A surface made mostly of loops, with long, flexible, positively charged side chains beside small nonpolar patches and exposed backbone, sets a binder an awkward problem: it must bury what it can while leaving the polar groups with partners. Such was the site on this phosphoesterase from Negativicutes, and the binder was a nanobody. All structures and effects described here were computed with a structural model and, though plausible, have not been tested by experiment.

Target sequence: MKIGIISDTHGHEMAWAHACERFFAGADLILHAGDVLYHGPRNPMKADYNPAGLVARINSCSVPVVIAKGNCDSSVDASCLEMPIEAPYAYVVWEGLRIVVTHGDAVMSDAEKDAMAKHLKADLFISGHIHQTVLEKRGATVFLNPGSAALSKRADGRNTVAVLEDGKIRIFDIDTGDVLHELAL

Starting nanobody, numbered sequentially rather than by an antibody scheme: QVQLVESGGGLVQAGGSLRLSCAASGRTDIIDYMGWFRQAPGKEREFVAVVYVRTGNRDYAHSVKGRFTISRDNAKNTVYLQMNSLKPEDTAVYYCAVRLEDEYGNYEQYWGQGTQVTVSS

Modelled complex:
């Protein structure tokens, strides 16, 4: 089992393309934690900002893509993408794992995330929004934020994705391939 | 507006240790991270280590991981960098860095004056 995990692409086509080419090869599923196409008023538009191109790549992806709605995702975006943008969260059961994906803009605190994860019996709880990486186990749940693939707010500026493969989660620097964090489920 | 007071630089032999400190004052209620960057002669300023205030998470540059340790005094808004097993390649001006995040999500980065670390072979 291999699952690609990406968030906060904000319309940056090449961030998606590089993640898929470099890290998501052979994935059974891709999970996007929201803020897919639109940069929002607080984010810069980088040279590869191309929402239409990103739509085309996501729609042509041969691997199923599940998207949780972020605060920048609009009804126009939902009409262009050929899969749902799910709200208030996406819920995925894959090979016995209960996976919850929610952008986190409405569930900000660790206490709120813990309560939601417990209620839904999540094995893996994925969020985005803050553009910073998180990977930690609390109680029976692993909490993951893959960071932003395009607009990192990490101090080191690294853009990131995550991969779940063979019961292990790794967070990668998209540009260098370095493993920044890892944790066994 | 944050004021930063750095200390702890100097000259040390390879294999030795130094400890840097940086105390922040002013708008410390909105600090997002505290950390260290360095600039060697003829090179650009590079990331060394960071601690994120809200989560306590720490990250290190690959070149210093296992040798340097960042820590923070929660009550004093002071960050420390313990530098062990120093190498000549660690010679640089070390800058304390503090990033603020305002209520609108805008970031503003503040820098210390820098402290020289020189590692002789």
């Amino acid at each position: 089992m291999k699952i690609g995990i990406i968030s906060d692409t904000h319309g940056h086509e090449m961030a998606w393309a590089h993640a898929c080419e470099r890290f998501f090869a052979g994935a059974d599923l891709i999970l996007h934690a929201g803020d897919v196409l639109y940069h929002g008023p607080r984010n810069p538009m980088k040279a590869d900002y191309n929402p239409a191109g990103l739509v085309a790549r996501i729609n042509s992806c041969s691997v199923p893509v599940v998207i949780a709605k972020g605060n920048c995702d609009s009804s126009v975006d939902a009409s262009c993408l050929e899969m749902p943008i799910e709200a208030p969260y996406a819920y995925v059961v894959w090979e016995g794992l209960r996976i919850v994906v929610t952008h986190g803009d409405a569930v900000m605190s660790d206490a709120e995330k813990d309560a939601m994860a417990k209620h839904l019996k999540a094995d893996l709880f994925i969020s985005g929004h803050i553009h910073q990486t998180v990977l930690e186990k609390r109680g029976a749940t692993v909490f993951l934020n893959p960071g932003s693939a395009a607009l990192s707010k990490r101090a080191d500026g690294r853009n990131t994705v995550a991969v779940l493969e063979d019961g292990k989660i790794r967070i990668f620097d998209i540009d260098t391939g370095d493993v920044l964090h890892e944790l066994a489920l | 507006q944050v004021q930063l007071v750095e200390s702890g630089g100097g000259l040390v032999q390879a294999g030795g240790s130094l400890r840097l400190s940086c105390a922040a004052s002013g708008r410390t209620d909105i600090i997002d991270y505290m950390g260290w960057f360095r600039q060697a002669p003829g090179k650009e300023r590079e990331f060394v280590a960071v601690v994120y205030v809200r989560t306590g998470n720490r990250d290190y540059a690959h070149s210093v991981k296992g040798r340097f340790t960042i820590s923070r005094d929660n009550a004093k808004n002071t960050v420390y960098l313990q530098m062990n097993s120093l190498k000549p390649e660690d010679t640089a001006v070390y800058y304390c860095a503090v990033r603020l995040e305002d209520e609108y999500g805008n970031y503003e980065q503040y820098w210390g004056q820098g402290t020289q670390v020189t590692v002789s072979s």

The starting interface centred on the target loop from Lys153 to Asp156. The nanobody's Tyr33, Phe47 and Val50 packed around target Ala155, while its Tyr52 hydrogen-bonded to that residue's backbone. Asp59 in CDR2 formed a salt bridge with target Arg154. From CDR3, Arg99 hydrogen-bonded to the backbone of target Lys153, and Tyr107 lay against the same lysine. This design was the first incumbent, the best so far against which a variant was judged.

With Val50Met + Asp59Leu + Gly105Trp, predicted affinity decreased sharply. The variant could not be placed reliably on the target. Leucine could not replace Asp59's salt bridge to target Arg154, and methionine may have crowded target Ala155, although the bulky tryptophan at a previously noncontacting CDR3 position could also have contributed.

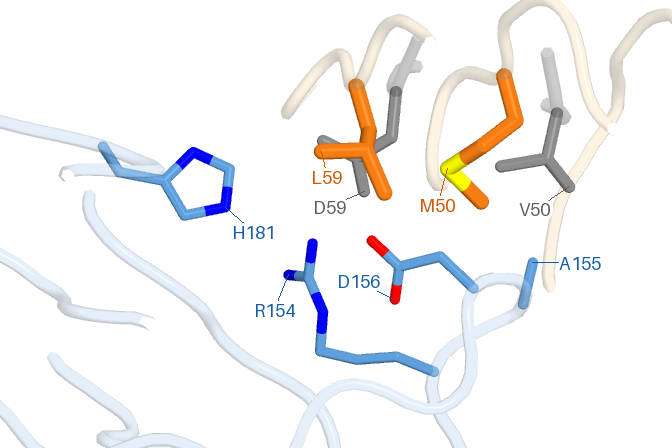
Asp59Leu and Val50Met near target Arg154, Ala155, Asp156 and His181, with old side chains in gray, new ones in orange and target residues in blue. In every panel, a dashed line is a polar contact in that particular model; a bond that most other predictions lack is treated as absent in the text.

Tyr104Lys left predicted affinity essentially unchanged. This CDR3 tyrosine had only grazed target Arg42, and the lysine found no lasting partner. Elsewhere, nanobody Arg54 gained a salt bridge to target Glu136 and the backbone of nanobody Tyr60 bonded to target Arg158, without net benefit.

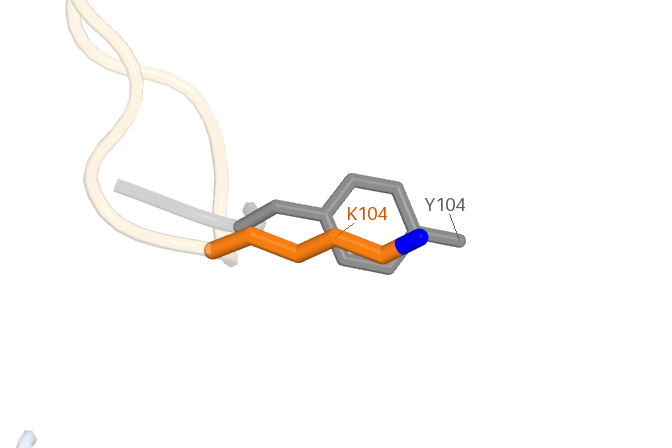
Tyr104Lys, with the old binder laid onto the new pose and no target residue near enough to draw.

Val50Met + Arg99Gln + Tyr104Gln was a far poorer predicted binder. No dependable pose emerged. Since position 104 had just tolerated lysine, suspicion fell on the longer side chain beside target Ala155, or on glutamine being too short to keep Arg99's bond to the target Lys153 backbone.

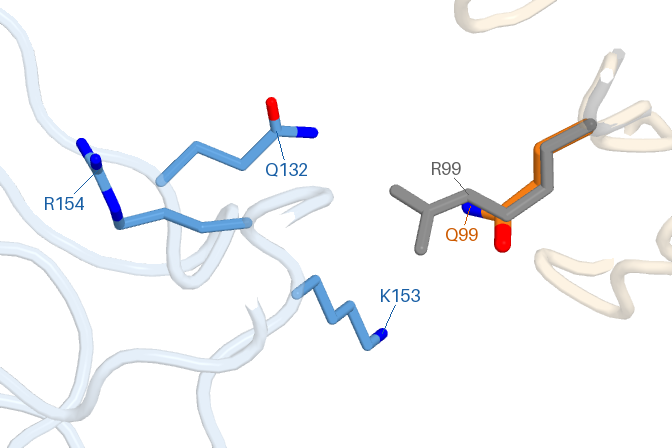
Arg99Gln near target Gln132, Lys153 and Arg154, with the variant laid onto the earlier design's pose.

Tyr33Lys + Tyr104Arg was predicted to bind much more weakly. Its placement, too, was uncertain. The CDR1 substitution was the likelier cause, since it exchanged a ring covering target Ala155 for a positive charge near an already basic loop, whereas Tyr104 had made little contact.

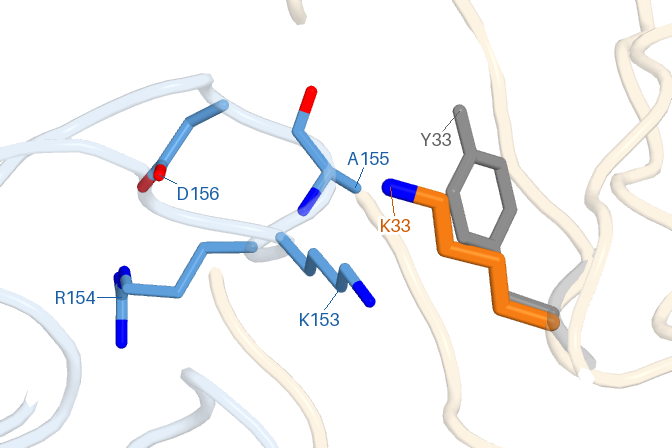
Tyr33Lys beside the target's Lys153 to Asp156, with the variant laid onto the earlier design's pose.

Tyr104Phe made no appreciable difference to predicted affinity. The phenylalanine hydrogen-bonded to target Arg42 through its own backbone, and the lost hydroxyl apparently mattered little. The starting design remained the incumbent.

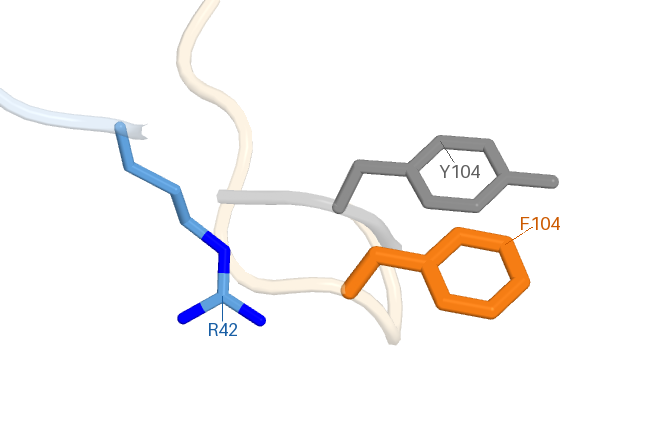
Tyr104Phe beside target Arg42.

For Tyr52Asn + Asp59Glu + Gly105Ile, predicted affinity decreased. The model settled on no clear arrangement. Asparagine may have fallen short of the target Ala155 backbone that Tyr52 reached, glutamate lengthened the partner of target Arg154, and isoleucine restricted a flexible point in CDR3. Their effects could not be separated.

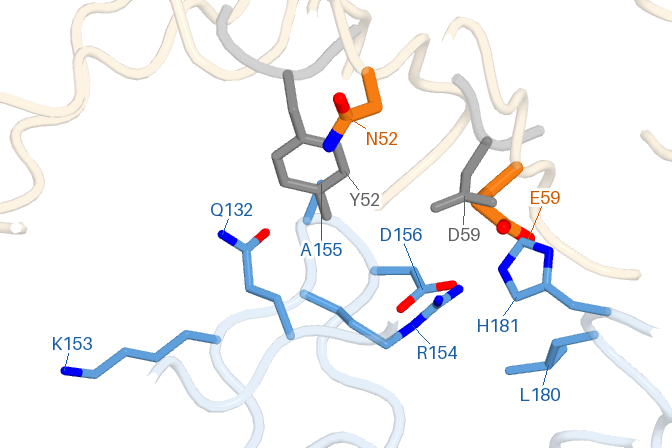
Asp59Glu and Tyr52Asn near target Gln132, Lys153 to Asp156, Leu180 and His181.

Tyr33Leu + Arg99Lys gave a much poorer predicted binder. Although both substitutions looked mild, the complex had no convincing pose. Leucine lacks the flat face that had met target Ala155, and lysine lacks the reach of the guanidinium group that had been available to the target Lys153 backbone, so either could have been responsible.

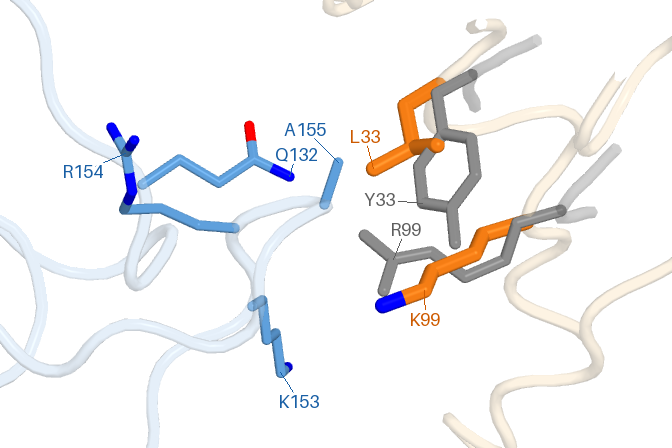
Arg99Lys and Tyr33Leu near target Gln132, Lys153, Arg154 and Ala155.

With Asn57Gly + Asn106Leu, predicted affinity increased, and this variant became the incumbent. Neither position, in CDR2 and CDR3 respectively, held a persistent contact before or after. Instead the pose shifted: nanobody Tyr52 now packed against target Arg154, Thr55 met target Val134, and Asp59 added a hydrogen bond to target His181. Glycine's backbone freedom may have helped CDR2 settle, but it was not tested alone.

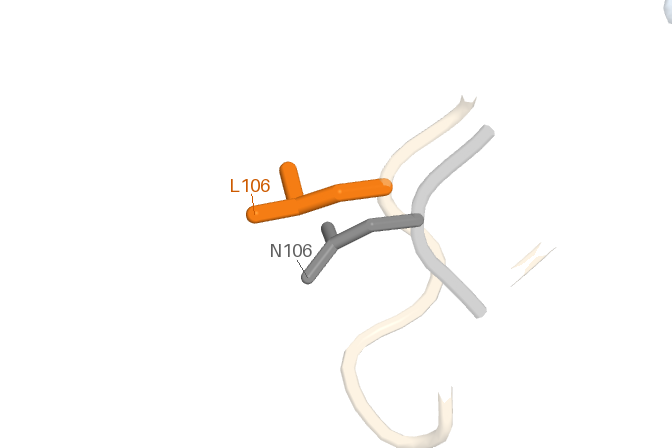
Asn106Leu, with no target residue close enough to be drawn.

Asp29Phe was predicted to bind more tightly and was carried forward. Neither side chain at this CDR1 position engaged the target, so direct contact did not explain the gain. Elsewhere, nanobody Arg99 came to rest against target Lys153 and Leu106 against target Arg42, while nanobody Lys65 lost a hydrogen bond to the target Leu180 backbone.

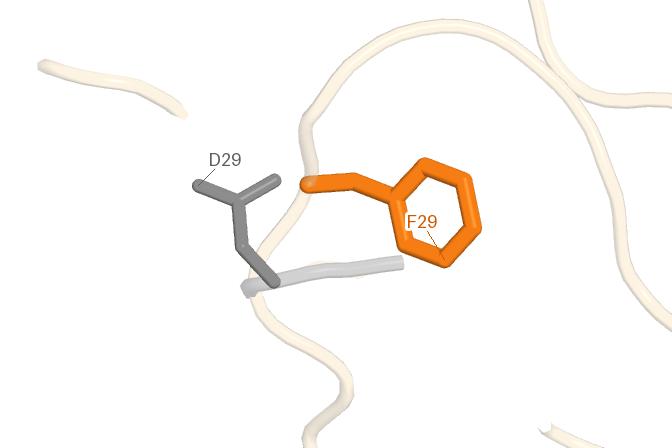
Asp29Phe, with the old binder laid onto the new pose and no target residue within drawing range.

Asp59Tyr lowered predicted affinity drastically. This one substitution left the nanobody without a reliable pose. The aspartate had served both target Arg154 and His181, and a large neutral ring presumably could neither pair with the arginine's charge nor fit the same space.

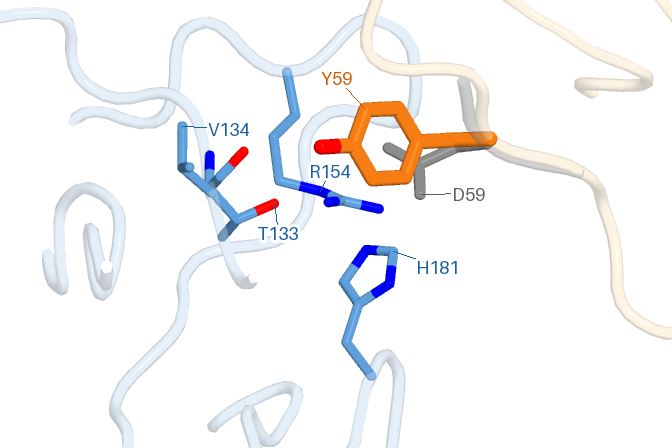
Asp59Tyr near target Thr133, Val134, Arg154 and His181, with the variant laid onto the earlier design's pose.

Tyr33Val + Arg54Gln + Leu106Ile was a markedly poorer predicted binder. It could not be docked with confidence. The three original side chains had packed against target Ala155, Ile130 and Arg42, respectively, and shortening two while moving the branch point of the third may have loosened several contacts at once.

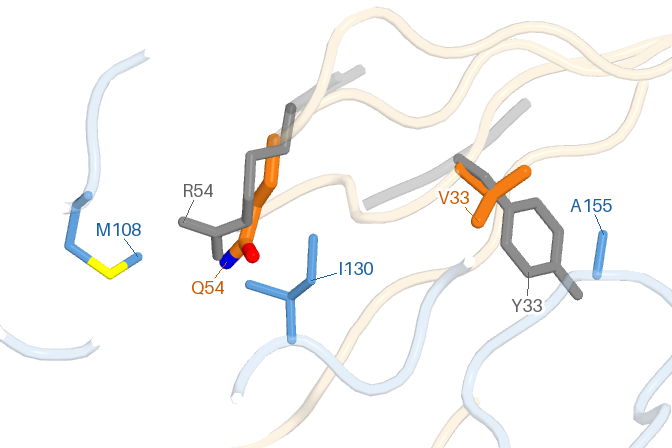
Tyr33Val and Arg54Gln, shown with target Met108, Ile130 and Ala155.

Val53Phe + Arg58Thr + Tyr107Leu was a better predicted binder and took over as incumbent. Position 53 in CDR2 still had no stable contact, Thr58 brushed target His181 as the arginine had, and Leu107 kept the packing on target Lys153. Nanobody Tyr52 even lost some packing on target Ala155. Removing a positive charge near a basic site might have helped, but the contacts offered no clear explanation.

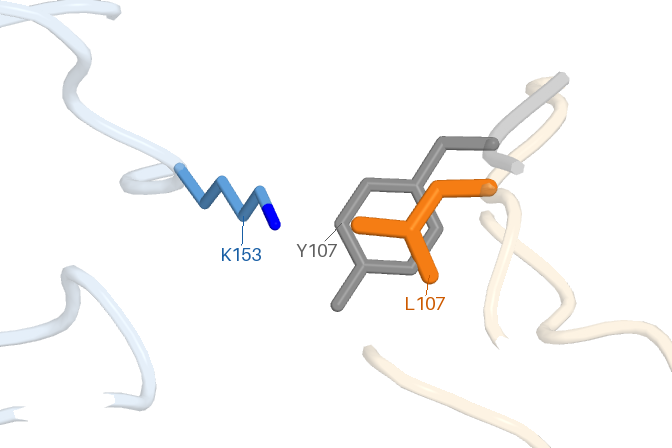
Tyr107Leu beside target Lys153.

Predicted affinity increased with Tyr33Phe + Leu107Asp + Gln109Arg, which became the incumbent. Phe33 still covered target Ala155, suggesting that the hydroxyl was dispensable. Asp107 gave up the contact with target Lys153, while Arg109, unlike the glutamine, reached the target and hydrogen-bonded to the Ala155 backbone. Other CDR3 contacts changed too: Asp102 packed on target Arg42 and replaced Tyr104 in making a backbone hydrogen bond to it. Nanobody Arg99 lost its bond and packing with target Lys153, leaving two like charges close together. The new bond from Arg109 was a plausible contributor, though it was not isolated.

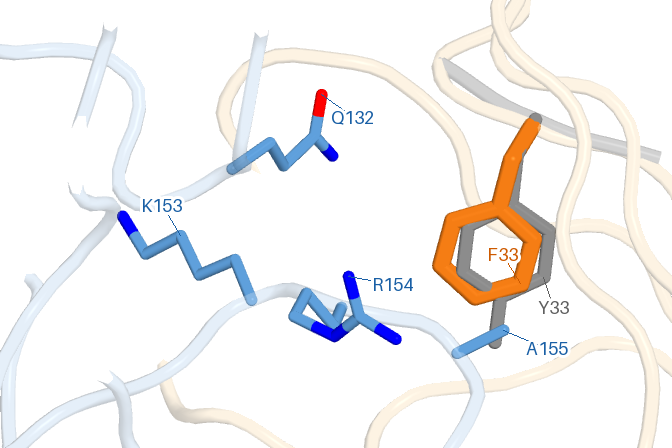
Tyr33Phe near target Gln132, Lys153, Arg154 and Ala155.

Arg99Tyr + Leu106Gly was predicted to bind far more weakly. No trustworthy pose remained. By now Leu106 sat against target Pro44, Leu151 and Lys153, packing that glycine could not supply. Any relief from removing the positive charge at position 99 was apparently outweighed, or the tyrosine itself fitted badly.

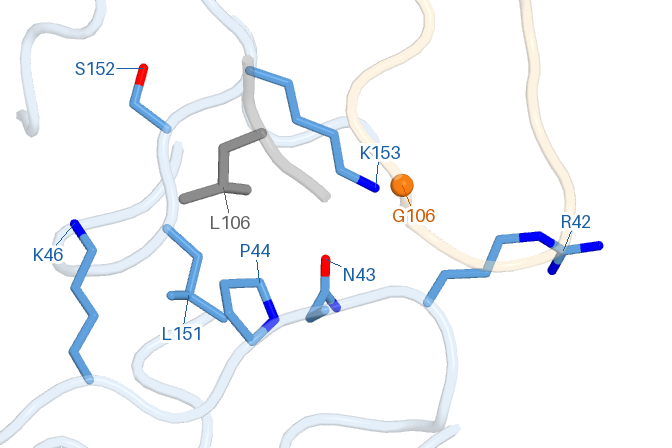
Leu106Gly near target Pro44, Leu151, Lys153 and their neighbours, with the variant laid onto the earlier design's pose.

Val50Leu + Arg99Ser brought a steep decrease in predicted affinity. The pose was again unresolved. Like methionine, leucine may have been too large for valine's place against target Ala155. Alternatively, Arg99 may have supported the nanobody's own structure despite its awkward proximity to target Lys153.

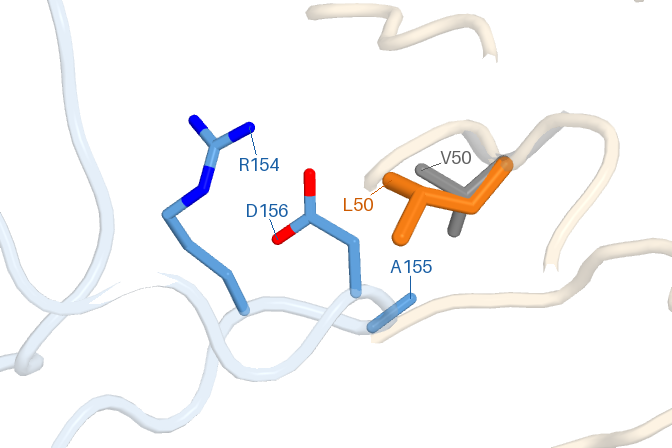
Val50Leu near target Arg154, Ala155 and Asp156, with the variant laid onto the earlier design's pose.

Asp59Tyr + Arg109Asn was a far poorer predicted binder than the incumbent. It lacked a well-defined pose, as Asp59Tyr alone had. Losing the link to target Arg154 and His181 was probably enough, so little could be learned about giving up Arg109's bond to the target Ala155 backbone.

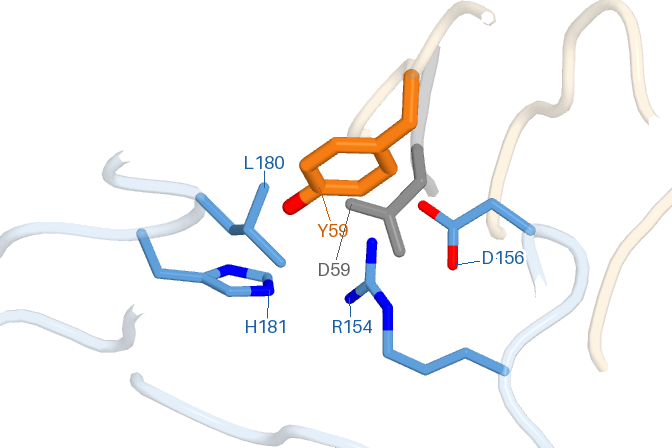
Asp59Tyr among target Arg154, Asp156, Leu180 and His181.

With Phe33Met + Asp59Glu + Gly105Asp, predicted affinity decreased greatly. Here the contacts could still be read. Met33 packed on target Ala155, and Glu59 retained target Arg154 and His181 as partners but brought its charge close to target Asp156. Gly105 had shared a backbone-to-backbone hydrogen bond with target Arg42; Asp105 instead formed a salt bridge and hydrogen bond with target Lys153. Nanobody Arg99 regained its bond to that lysine's backbone, but Asp102 and Tyr104 lost their packing on target Arg42 and Pro41, respectively. The new polar contacts seemingly could not make up for the repulsion, the missing ring or the weakened hold on that loop.

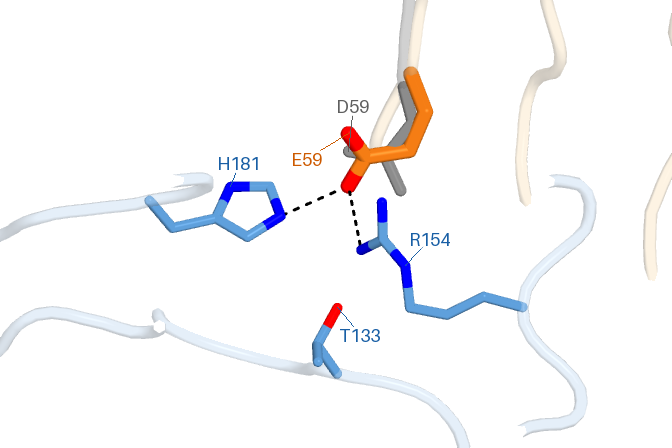
Asp59Glu near target Thr133, Arg154 and His181.

Leu106Ala was predicted to bind more weakly. Where leucine had packed against target Pro44, Leu151 and Lys153, alanine only grazed target Pro44 and Ser152. Nanobody Arg109 gained packing on target Ala155, but this did not compensate. The likely cost was the loss of nonpolar bulk between the two target loops.

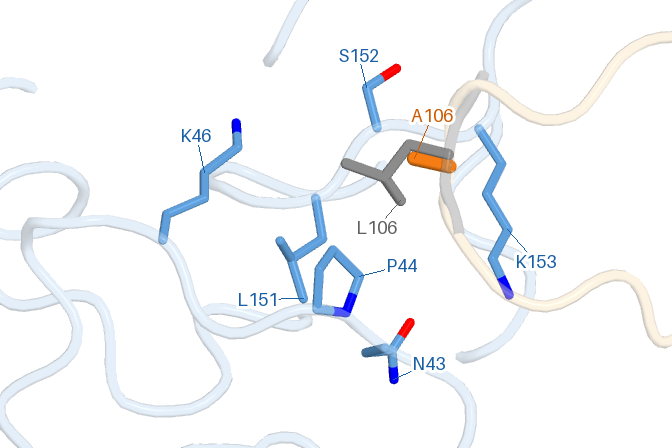
Leu106Ala near target Pro44, Leu151, Ser152, Lys153 and their neighbours.

The best design overall was therefore the incumbent carrying Asp29Phe + Tyr33Phe + Val53Phe + Asn57Gly + Arg58Thr + Asn106Leu + Tyr107Asp + Gln109Arg. It was a far better predicted binder than the starting nanobody, with a confidently modelled interface.

Final sequence: QVQLVESGGGLVQAGGSLRLSCAASGRTFIIDFMGWFRQAPGKEREFVAVVYFRTGGTDYAHSVKGRFTISRDNAKNTVYLQMNSLKPEDTAVYYCAVRLEDEYGLDERYWGQGTQVTVSS

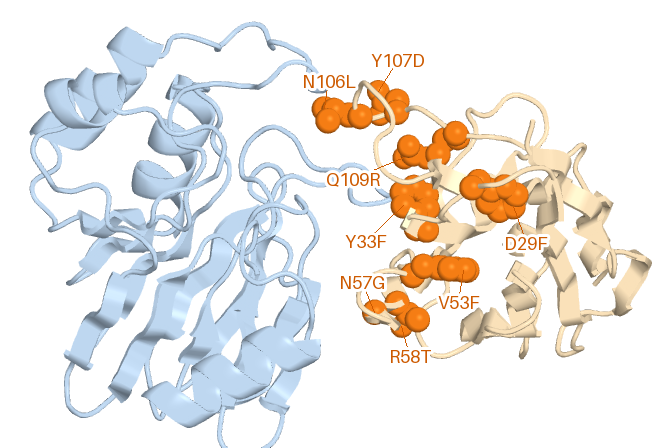
The whole final complex, with the target in pale blue, the binder in pale orange and side chains that differ from the start as orange spheres.

The predictions favored a snug enclosure for target Ala155, built from the nanobody's aromatic residue at 33, its framework Phe37 and Phe47, and the compact Val50, with Tyr52 and Arg109 hydrogen-bonding to the target backbone. They favored a short acid, Asp59, for target Arg154 and His181, and a sizeable nonpolar side chain, Leu106, against target Pro44, Leu151 and Lys153. The nanobody's Asp102, Tyr104 and Gly105 held the target's Pro41 and Arg42, partly through backbone bonds, while its Asp32, Arg54 and Thr55 met target Gln132, Ile130 and Val134, respectively. Away from direct contact, phenylalanine was preferred to aspartate at nanobody position 29.

The clearest things to avoid were tyrosine at nanobody position 59 and trimming Leu106. Variants that removed the ring at 33, enlarged Val50, lengthened Asp59, or replaced Arg99 or Gly105 were also all poorer predicted binders, although those substitutions always came with others and remain cautions rather than individually established faults.